# Side-chain requirements for a nanobody against a TIGR03086 family protein

A binder at this site must cover exposed nonpolar side chains while accommodating nearby carboxylates, which are costly to bury without a polar partner. The target is a TIGR03086 family metal-binding protein from Actinomycetes, and the binder is a nanobody. All structures and binding outcomes here come from computational prediction rather than measurement.

Target sequence: MPTPDAPPLDLDAPAIDLARLVLGVTEEHLSLPTPCRYPVSVLLVHLIGLSRAFTDAARKLDGPLTRSAPSSADVELAAGWREELPLRLAGLVGGWRDPAAWTGMTVAGGVELPGTVMGVVANNELVLHGWDLAVATGQQIRVAEANVAASWQMVSETPDDPAARRGLFGPVVPVEDQAPLLHRTLGAAGRDPGWVAGAR

Starting nanobody: DVQLVESGGGLVQPGGSLRLSCAASESIVGKYSMAWYRQGPGEQRELVAVILKDGNIYYADSVKGRFTISRDNAKNMVYLLMSNLRPEDTAVYYCNRLRSGPWGQGTQVTVSS

Here is the predicted structure of the unmutated complex.
Amino acid sequence: MPTPDAPPLDLDAPAIDLARLVLGVTEEHLSLPTPCRYPVSVLLVHLIGLSRAFTDAARKLDGPLTRSAPSSADVELAAGWREELPLRLAGLVGGWRDPAAWTGMTVAGGVELPGTVMGVVANNELVLHGWDLAVATGQQIRVAEANVAASWQMVSETPDDPAARRGLFGPVVPVEDQAPLLHRTLGAAGRDPGWVAGAR
Amino acid sequence: DVQLVESGGGLVQPGGSLRLSCAASESIVGKYSMAWYRQGPGEQRELVAVILKDGNIYYADSVKGRFTISRDNAKNMVYLLMSNLRPEDTAVYYCNRLRSGPWGQGTQVTVSS
């Protein structure tokens, strides 16, 4: 394990790509389904919420924002979301560049975890939801190998057991061993890499 | 199918010690990050101690220096050695894989003068 002089994982690449994907979303996209059960508009609300929560988690702030599970079904997408979400993602990245964020204990989504684990959870949210948004809007995801590998390690270690996966991932979707690591990661996270819009 | 059974709780005086045990029905202790949680009366369940798959260990601030988590991968056992117990440590203690449910029955620890 590296010392606290540097973060174990760099969240810049997936966050920059997610910000790019957000800027590519059009008004016509907002009602489209995504692989994660949310329409695009609700996914954007969710991403704003999680970006705020993981920023606070990096700073070890323990309050209503980090203690609540993200709620997006009852919240309208704010008119300025296109400006807001990239700013929230920049804050998340800035927080997790600090090696101190990866130490000790913290909380997000009402779940207490070591900082070293929480940062990987944040990475996984960026990678998986980046893909959800990309495929729903006809864009291409661009993530670094290190970030995909970290997501794979976390997701592949989640048991294929309905009780263990409840609230996290759907059932494992089989993916060929020779498939790109991103696709294997998606399958382990309950996502079909061949997902096509129109299956709401 | 995997069961996690907690034991070793009881009634102790402040300043006392207890050792909790967690037995797994399958070979999971070395494969997953394991944790102890507790839930006091009328409180939400809180994370107490974590032993990651790679062996790194973390504690909640409230128990740091007093509690020790350990594991025996060969026996599929996780342990929590609790020292210098205080009344606020009174809770039902649970063992599980980190970030996982469902929960077992737990083991009651009561610290009372």

Numbering runs sequentially along each chain, without an antibody scheme. Target residues are labelled as such, and all others belong to the nanobody. The starting design serves as the first lead.

## 1. Y58F+L98A+R99S+P102E

Y58F+L98A+R99S+P102E is evaluated for its effect on binding, and the prediction is unfavorable. In the lead, CDR2 residue Y58 rests against target P114 and T116, while in CDR3, L98 and R99 cover target L113, V117 and V121, and P102 meets target A163. The variant has no reliable pose. Shortening positions 98 and 99 plausibly strips away nonpolar contact.

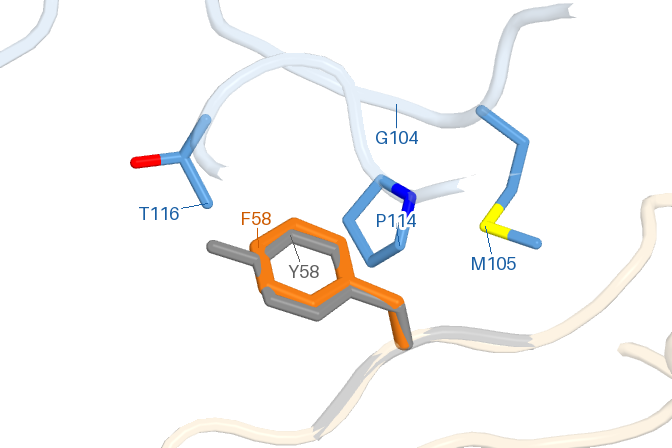
Y58F overlaid on the lead's pose near target P114 and T116, with the old side chain gray, the new one orange and target residues blue. Dashes in these pictures mark polar contacts in a single prediction; the text follows the consensus of the predictions, so the two can differ.

## 2. S100N+G101L

Set against the current lead, S100N+G101L shows inferior predicted binding. Both original CDR3 residues graze target A164, and the variant cannot be placed with confidence. Leucine may restrict a backbone conformation available to glycine, though the substitutions are not separated.

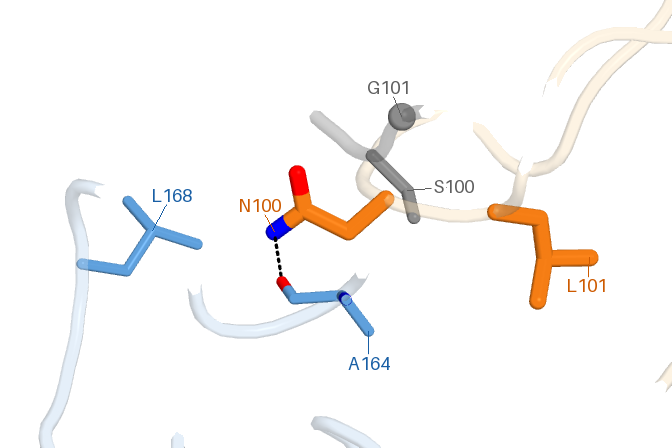
S100N and G101L near target A164 and L168.

## 3. V50S+Y58R+Y59N+R99Y

V50S+Y58R+Y59N+R99Y is predicted to weaken binding. In the lead, V50 and Y58 of CDR2 share target P114, Y59 brushes target M105, and R99 lies along target L113 and V121. No dependable complex emerges, perhaps because serine and arginine are poor partners for a nonpolar proline ring.

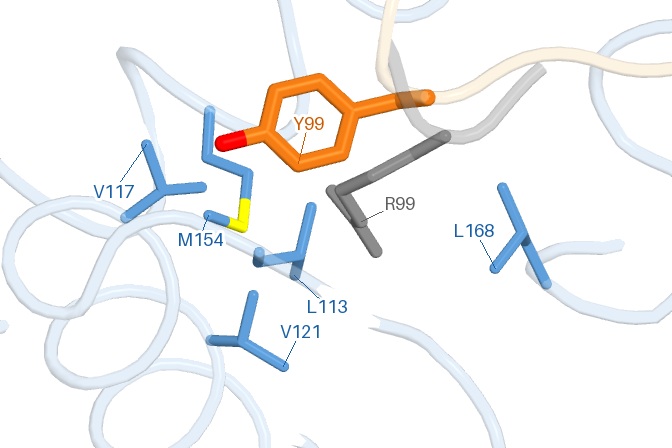
R99Y overlaid on the lead's pose near target L113, V117 and V121.

## 4. L52M+Y58M+S100V+P102W

In modelled binding, L52M+Y58M+S100V+P102W far outperforms the current lead and replaces it. In CDR2, M52 keeps the contact with target V117, and M58 retains target P114 but releases T116. V100 makes only glancing contact with target A164 and L168, while W102 extends proline's contact with target A163 to A164.

Elsewhere, framework Y37 gains a hydrogen bond to the backbone of target E112, Q44 meets target R67, and the D1 backbone bonds to target D161. Y32 loses target P159, and L98 loses target V117. The broad indole and the added framework contacts offer plausible explanations, but no single substitution can be credited.

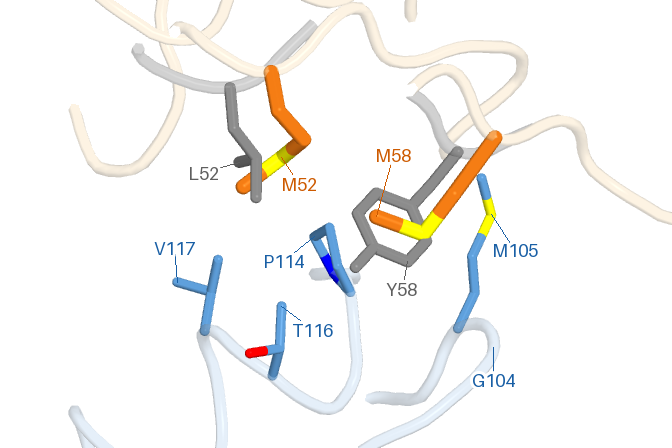
Y58M and L52M near target P114, T116 and V117.

## 5. Y32S+R97K

Under Y32S+R97K, the interface is expected to become much weaker. Y32 in CDR1 leans against target E157, whereas serine makes no stable contact. R97 in CDR3 hydrogen-bonds to the backbone of target E157 and lies against target P159, but lysine only skims them. D1 also loses its hydrogen bond, although M58 gains target G104. Keeping the positive charge apparently does not preserve what the flat guanidinium group provides.

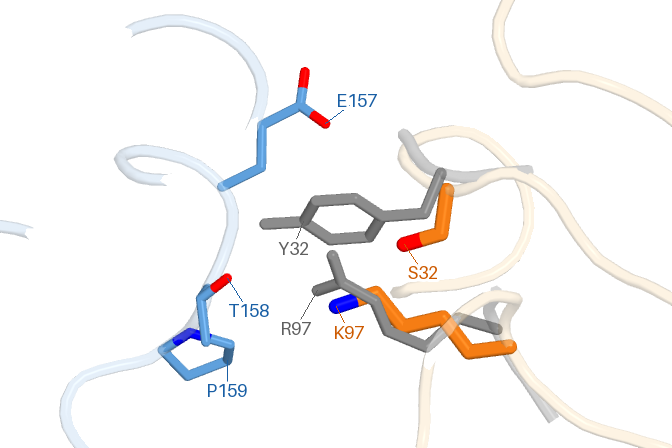
R97K and Y32S near target E157 and P159.

## 6. Y32V+Y59T

The computed verdict on Y32V+Y59T is strongly unfavorable. The lead's tyrosines contact target E157 and, faintly, target M105, while the variant yields no trustworthy pose. As in design 5, a small residue replaces Y32, suggesting that the ring matters, although neither design isolates it.

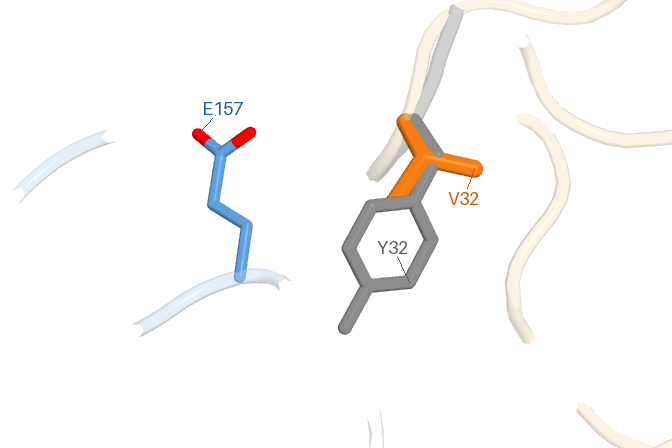
Y32V overlaid on the lead's pose near target E157.

## 7. Y32W+K53R+L98Y+G101Y

Compared with the current lead, Y32W+K53R+L98Y+G101Y is far inferior in predicted binding. In the lead, Y32 touches target E157 and K53 of CDR2 forms a salt bridge with it. L98 sits against target L113 and P114, and G101 makes a backbone-to-backbone hydrogen bond with target A164. The variant's placement is uncertain, and the larger aromatic side chains may crowd these contacts.

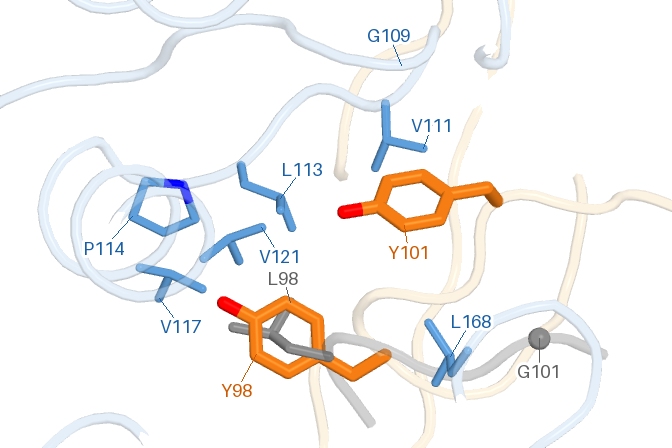
L98Y and G101Y near target V111, L113, P114 and V117.

## 8. K53R+N56H+Y59D+G101R

K53R+N56H+Y59D+G101R leaves predicted binding about as it is, and the lead is retained. R53 preserves the salt bridge with target E157 and adds close contact, which makes K53R an unlikely culprit in design 7. H56 and D59 remain marginal, near target M1 and M105 respectively. R101 trades the backbone bond with target A164 for contact with target V111, so glycine is not indispensable.

R97 exchanges its backbone hydrogen bond for a salt bridge with target D161, while Y32 and L98 recover target P159 and V117 respectively. D1 loses its bond, and W102 leaves target A164. These gains and losses appear to cancel.

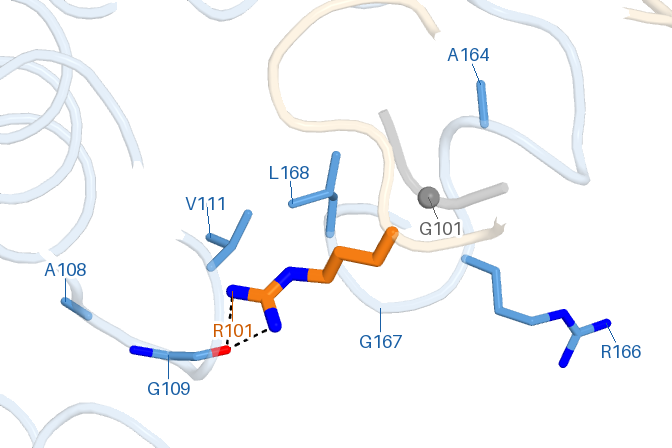
G101R near target V111, A164 and L168.

## 9. N56D+Y59E

In the model, N56D+Y59E falls far short of the current lead and has no convincing pose. N56 and Y59 of CDR2 scarcely reach target M1 and M105, so their contacts do not explain the result. Added negative charge may disfavor an acidic target, although design 8 tolerates D59.

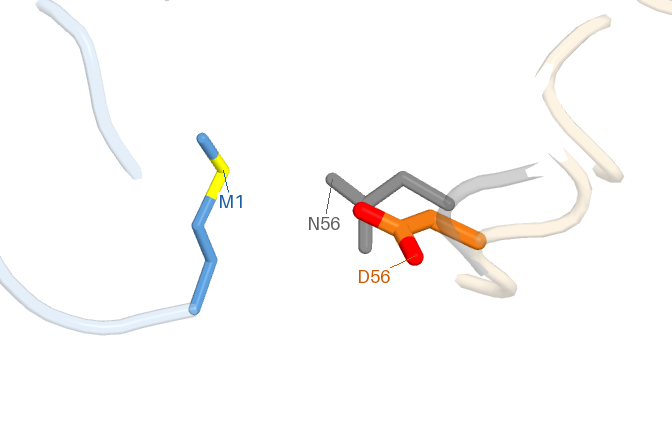
N56D near target M1.

## 10. D54L+R99L

With D54L+R99L, the predicted interface becomes stronger, and this design takes the lead. Position 54 in CDR2 has no persistent target contact before or after. L99 keeps arginine's contacts with target L113, V117 and M154 and adds V121, while D1 loses its hydrogen bond. Leucine probably suits this hydrophobic patch because it covers the surface without burying a charge, though D54L may contribute indirectly.

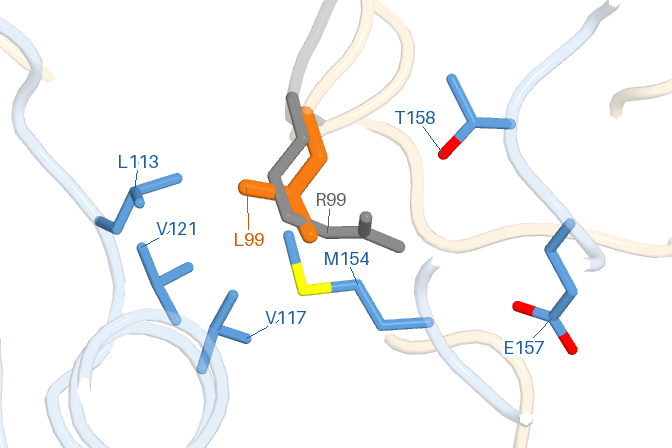
R99L near target L113, V117, V121 and M154.

## 11. I57V+L99V+G101E+W102L

For I57V+L99V+G101E+W102L, the predicted effect on binding is highly unfavorable, and no reliable complex forms. I57 lies off the interface, but the other substitutions alter contacts. Valine shortens the side chain in the hydrophobic patch, and glutamate puts a charge where G101 bonds to target A164. Leucine cannot reproduce the hydrogen bond from W102 to target D161 and offers less surface to target P159, A163 and A164. Any of these could be responsible.

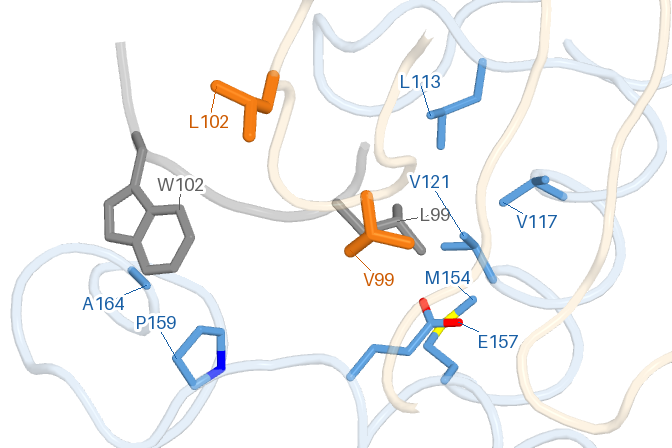
L99V and W102L near target V117, V121, P159 and A164.

## 12. K53I+R97N+L99F+G101H

Against the current lead, K53I+R97N+L99F+G101H is computed to bind far less well, with no settled pose. Isoleucine cannot form the K53 salt bridge, and asparagine is probably too short to reach the backbone of target E157 as R97 does. The new rings may also disturb the fit of L99 and the G101 backbone bond.

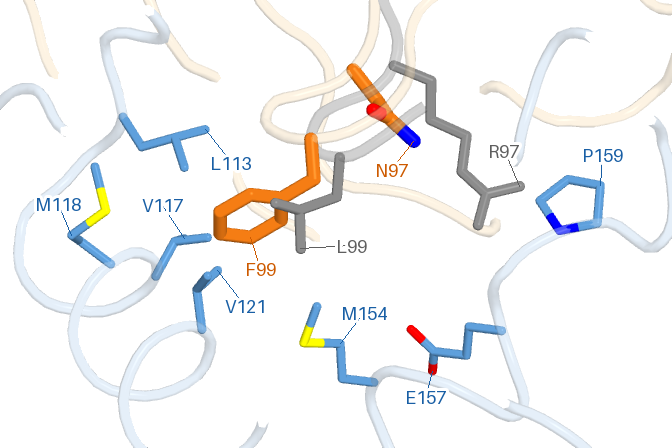
L99F and R97N overlaid on the lead's pose near target V117, M154 and E157.

## 13. K53S+R97P

K53S+R97P is expected to weaken binding sharply, and the variant cannot be confidently positioned. It removes both the salt bridge and the hydrogen bond to target E157, and proline may also distort CDR3. With L99 and G101 unchanged, this design points more directly than design 12 to the importance of the basic pair.

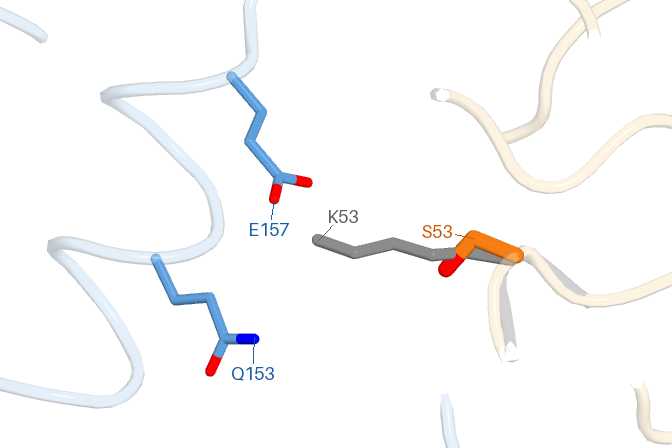
K53S overlaid on the lead's pose near target Q153 and E157.

## 14. Y59W+R97Y+L99A+G101M

The predicted binding of Y59W+R97Y+L99A+G101M trails the current lead by a wide margin, without a credible pose. Y59 is peripheral, but R97 and G101 hydrogen-bond to the target backbone and L99 covers the hydrophobic patch. Losing the guanidinium group and trimming leucine to a methyl group are both plausible causes.

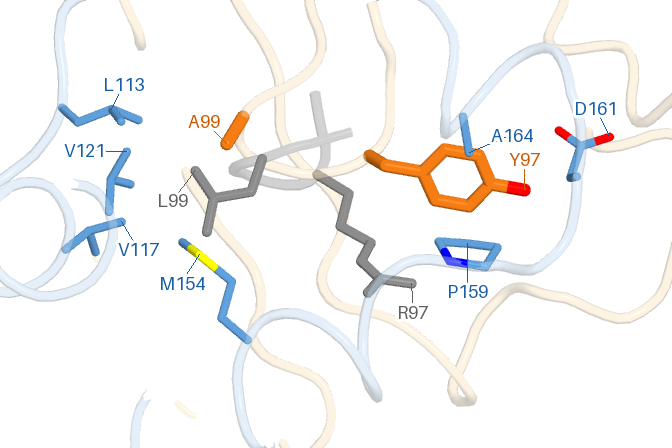
L99A and R97Y near target V117, M154, P159 and D161.

## 15. L99R+G101Y

Under L99R+G101Y, the modelled interface becomes far weaker and its geometry uncertain. Arginine returns a charge to the patch around target V117, while tyrosine replaces the glycine bonded to target A164. Earlier leads accommodate R99, so suspicion falls on G101Y, which also appears in design 7.

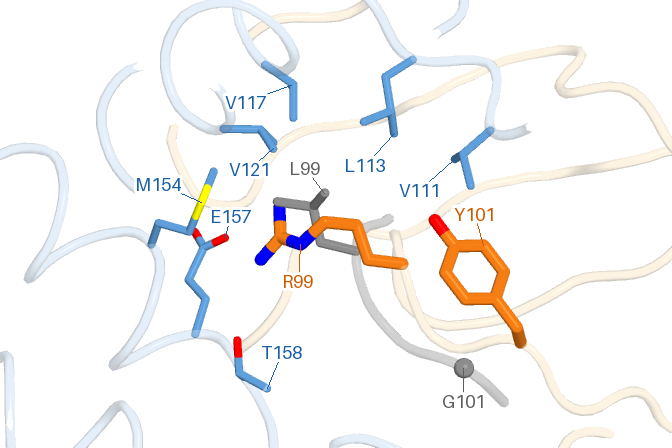
L99R and G101Y near target V111, L113, V117 and M154.

## 16. I57L+L98I

The prediction for I57L+L98I is favorable, and it becomes the lead. Position 57 in CDR2 still makes no lasting target contact. I98 keeps leucine's contact with target P114 and adds target V117. Moving the side-chain branch closer to the backbone may improve the fit, although an indirect effect of I57L cannot be excluded.

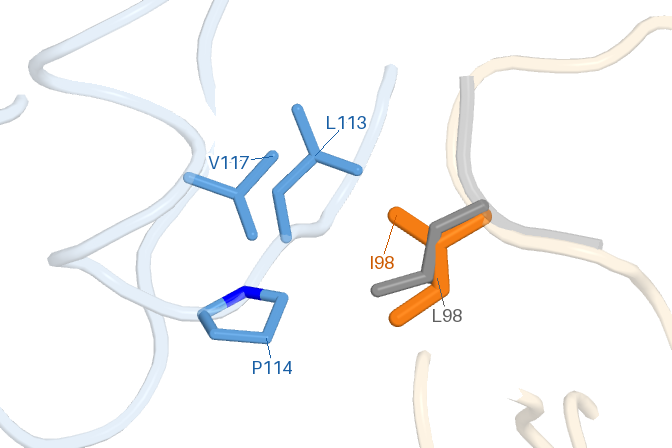
L98I near target L113, P114 and V117.

## The resulting nanobody

The best design overall carries L52M+D54L+I57L+Y58M+L98I+R99L+S100V+P102W. Its modelled interface is confident, and its predicted binding is far better than that of the start.

Final nanobody: DVQLVESGGGLVQPGGSLRLSCAASESIVGKYSMAWYRQGPGEQRELVAVIMKLGNLMYADSVKGRFTISRDNAKNMVYLLMSNLRPEDTAVYYCNRILVGWWGQGTQVTVSS

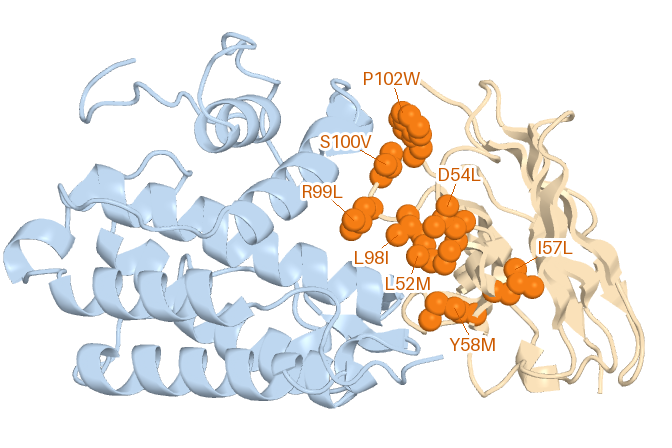
The final complex, with the target pale blue, the nanobody pale orange and the substituted side chains as orange spheres.

## What the target asks of a binder

The predictions favor an aliphatic core, with I98 and L99 covering target L113, P114, V117, V121 and M154. V50 and M58 also meet target P114, while framework Y37 and L47 engage target E112. At the acidic edge, they favor lysine or arginine at position 53 and arginine at 97, both facing target E157. V100 and W102 cover target P159 and A164, with the indole hydrogen-bonding to target D161 and G101 to the backbone of target A164.

The predictions argue against removing the basic pair, shrinking Y32 or positions 98 and 99, placing aromatic rings at 98, 99 or 101, and making both 56 and 59 acidic. Because every design combines substitutions, these preferences remain inferences for any single position.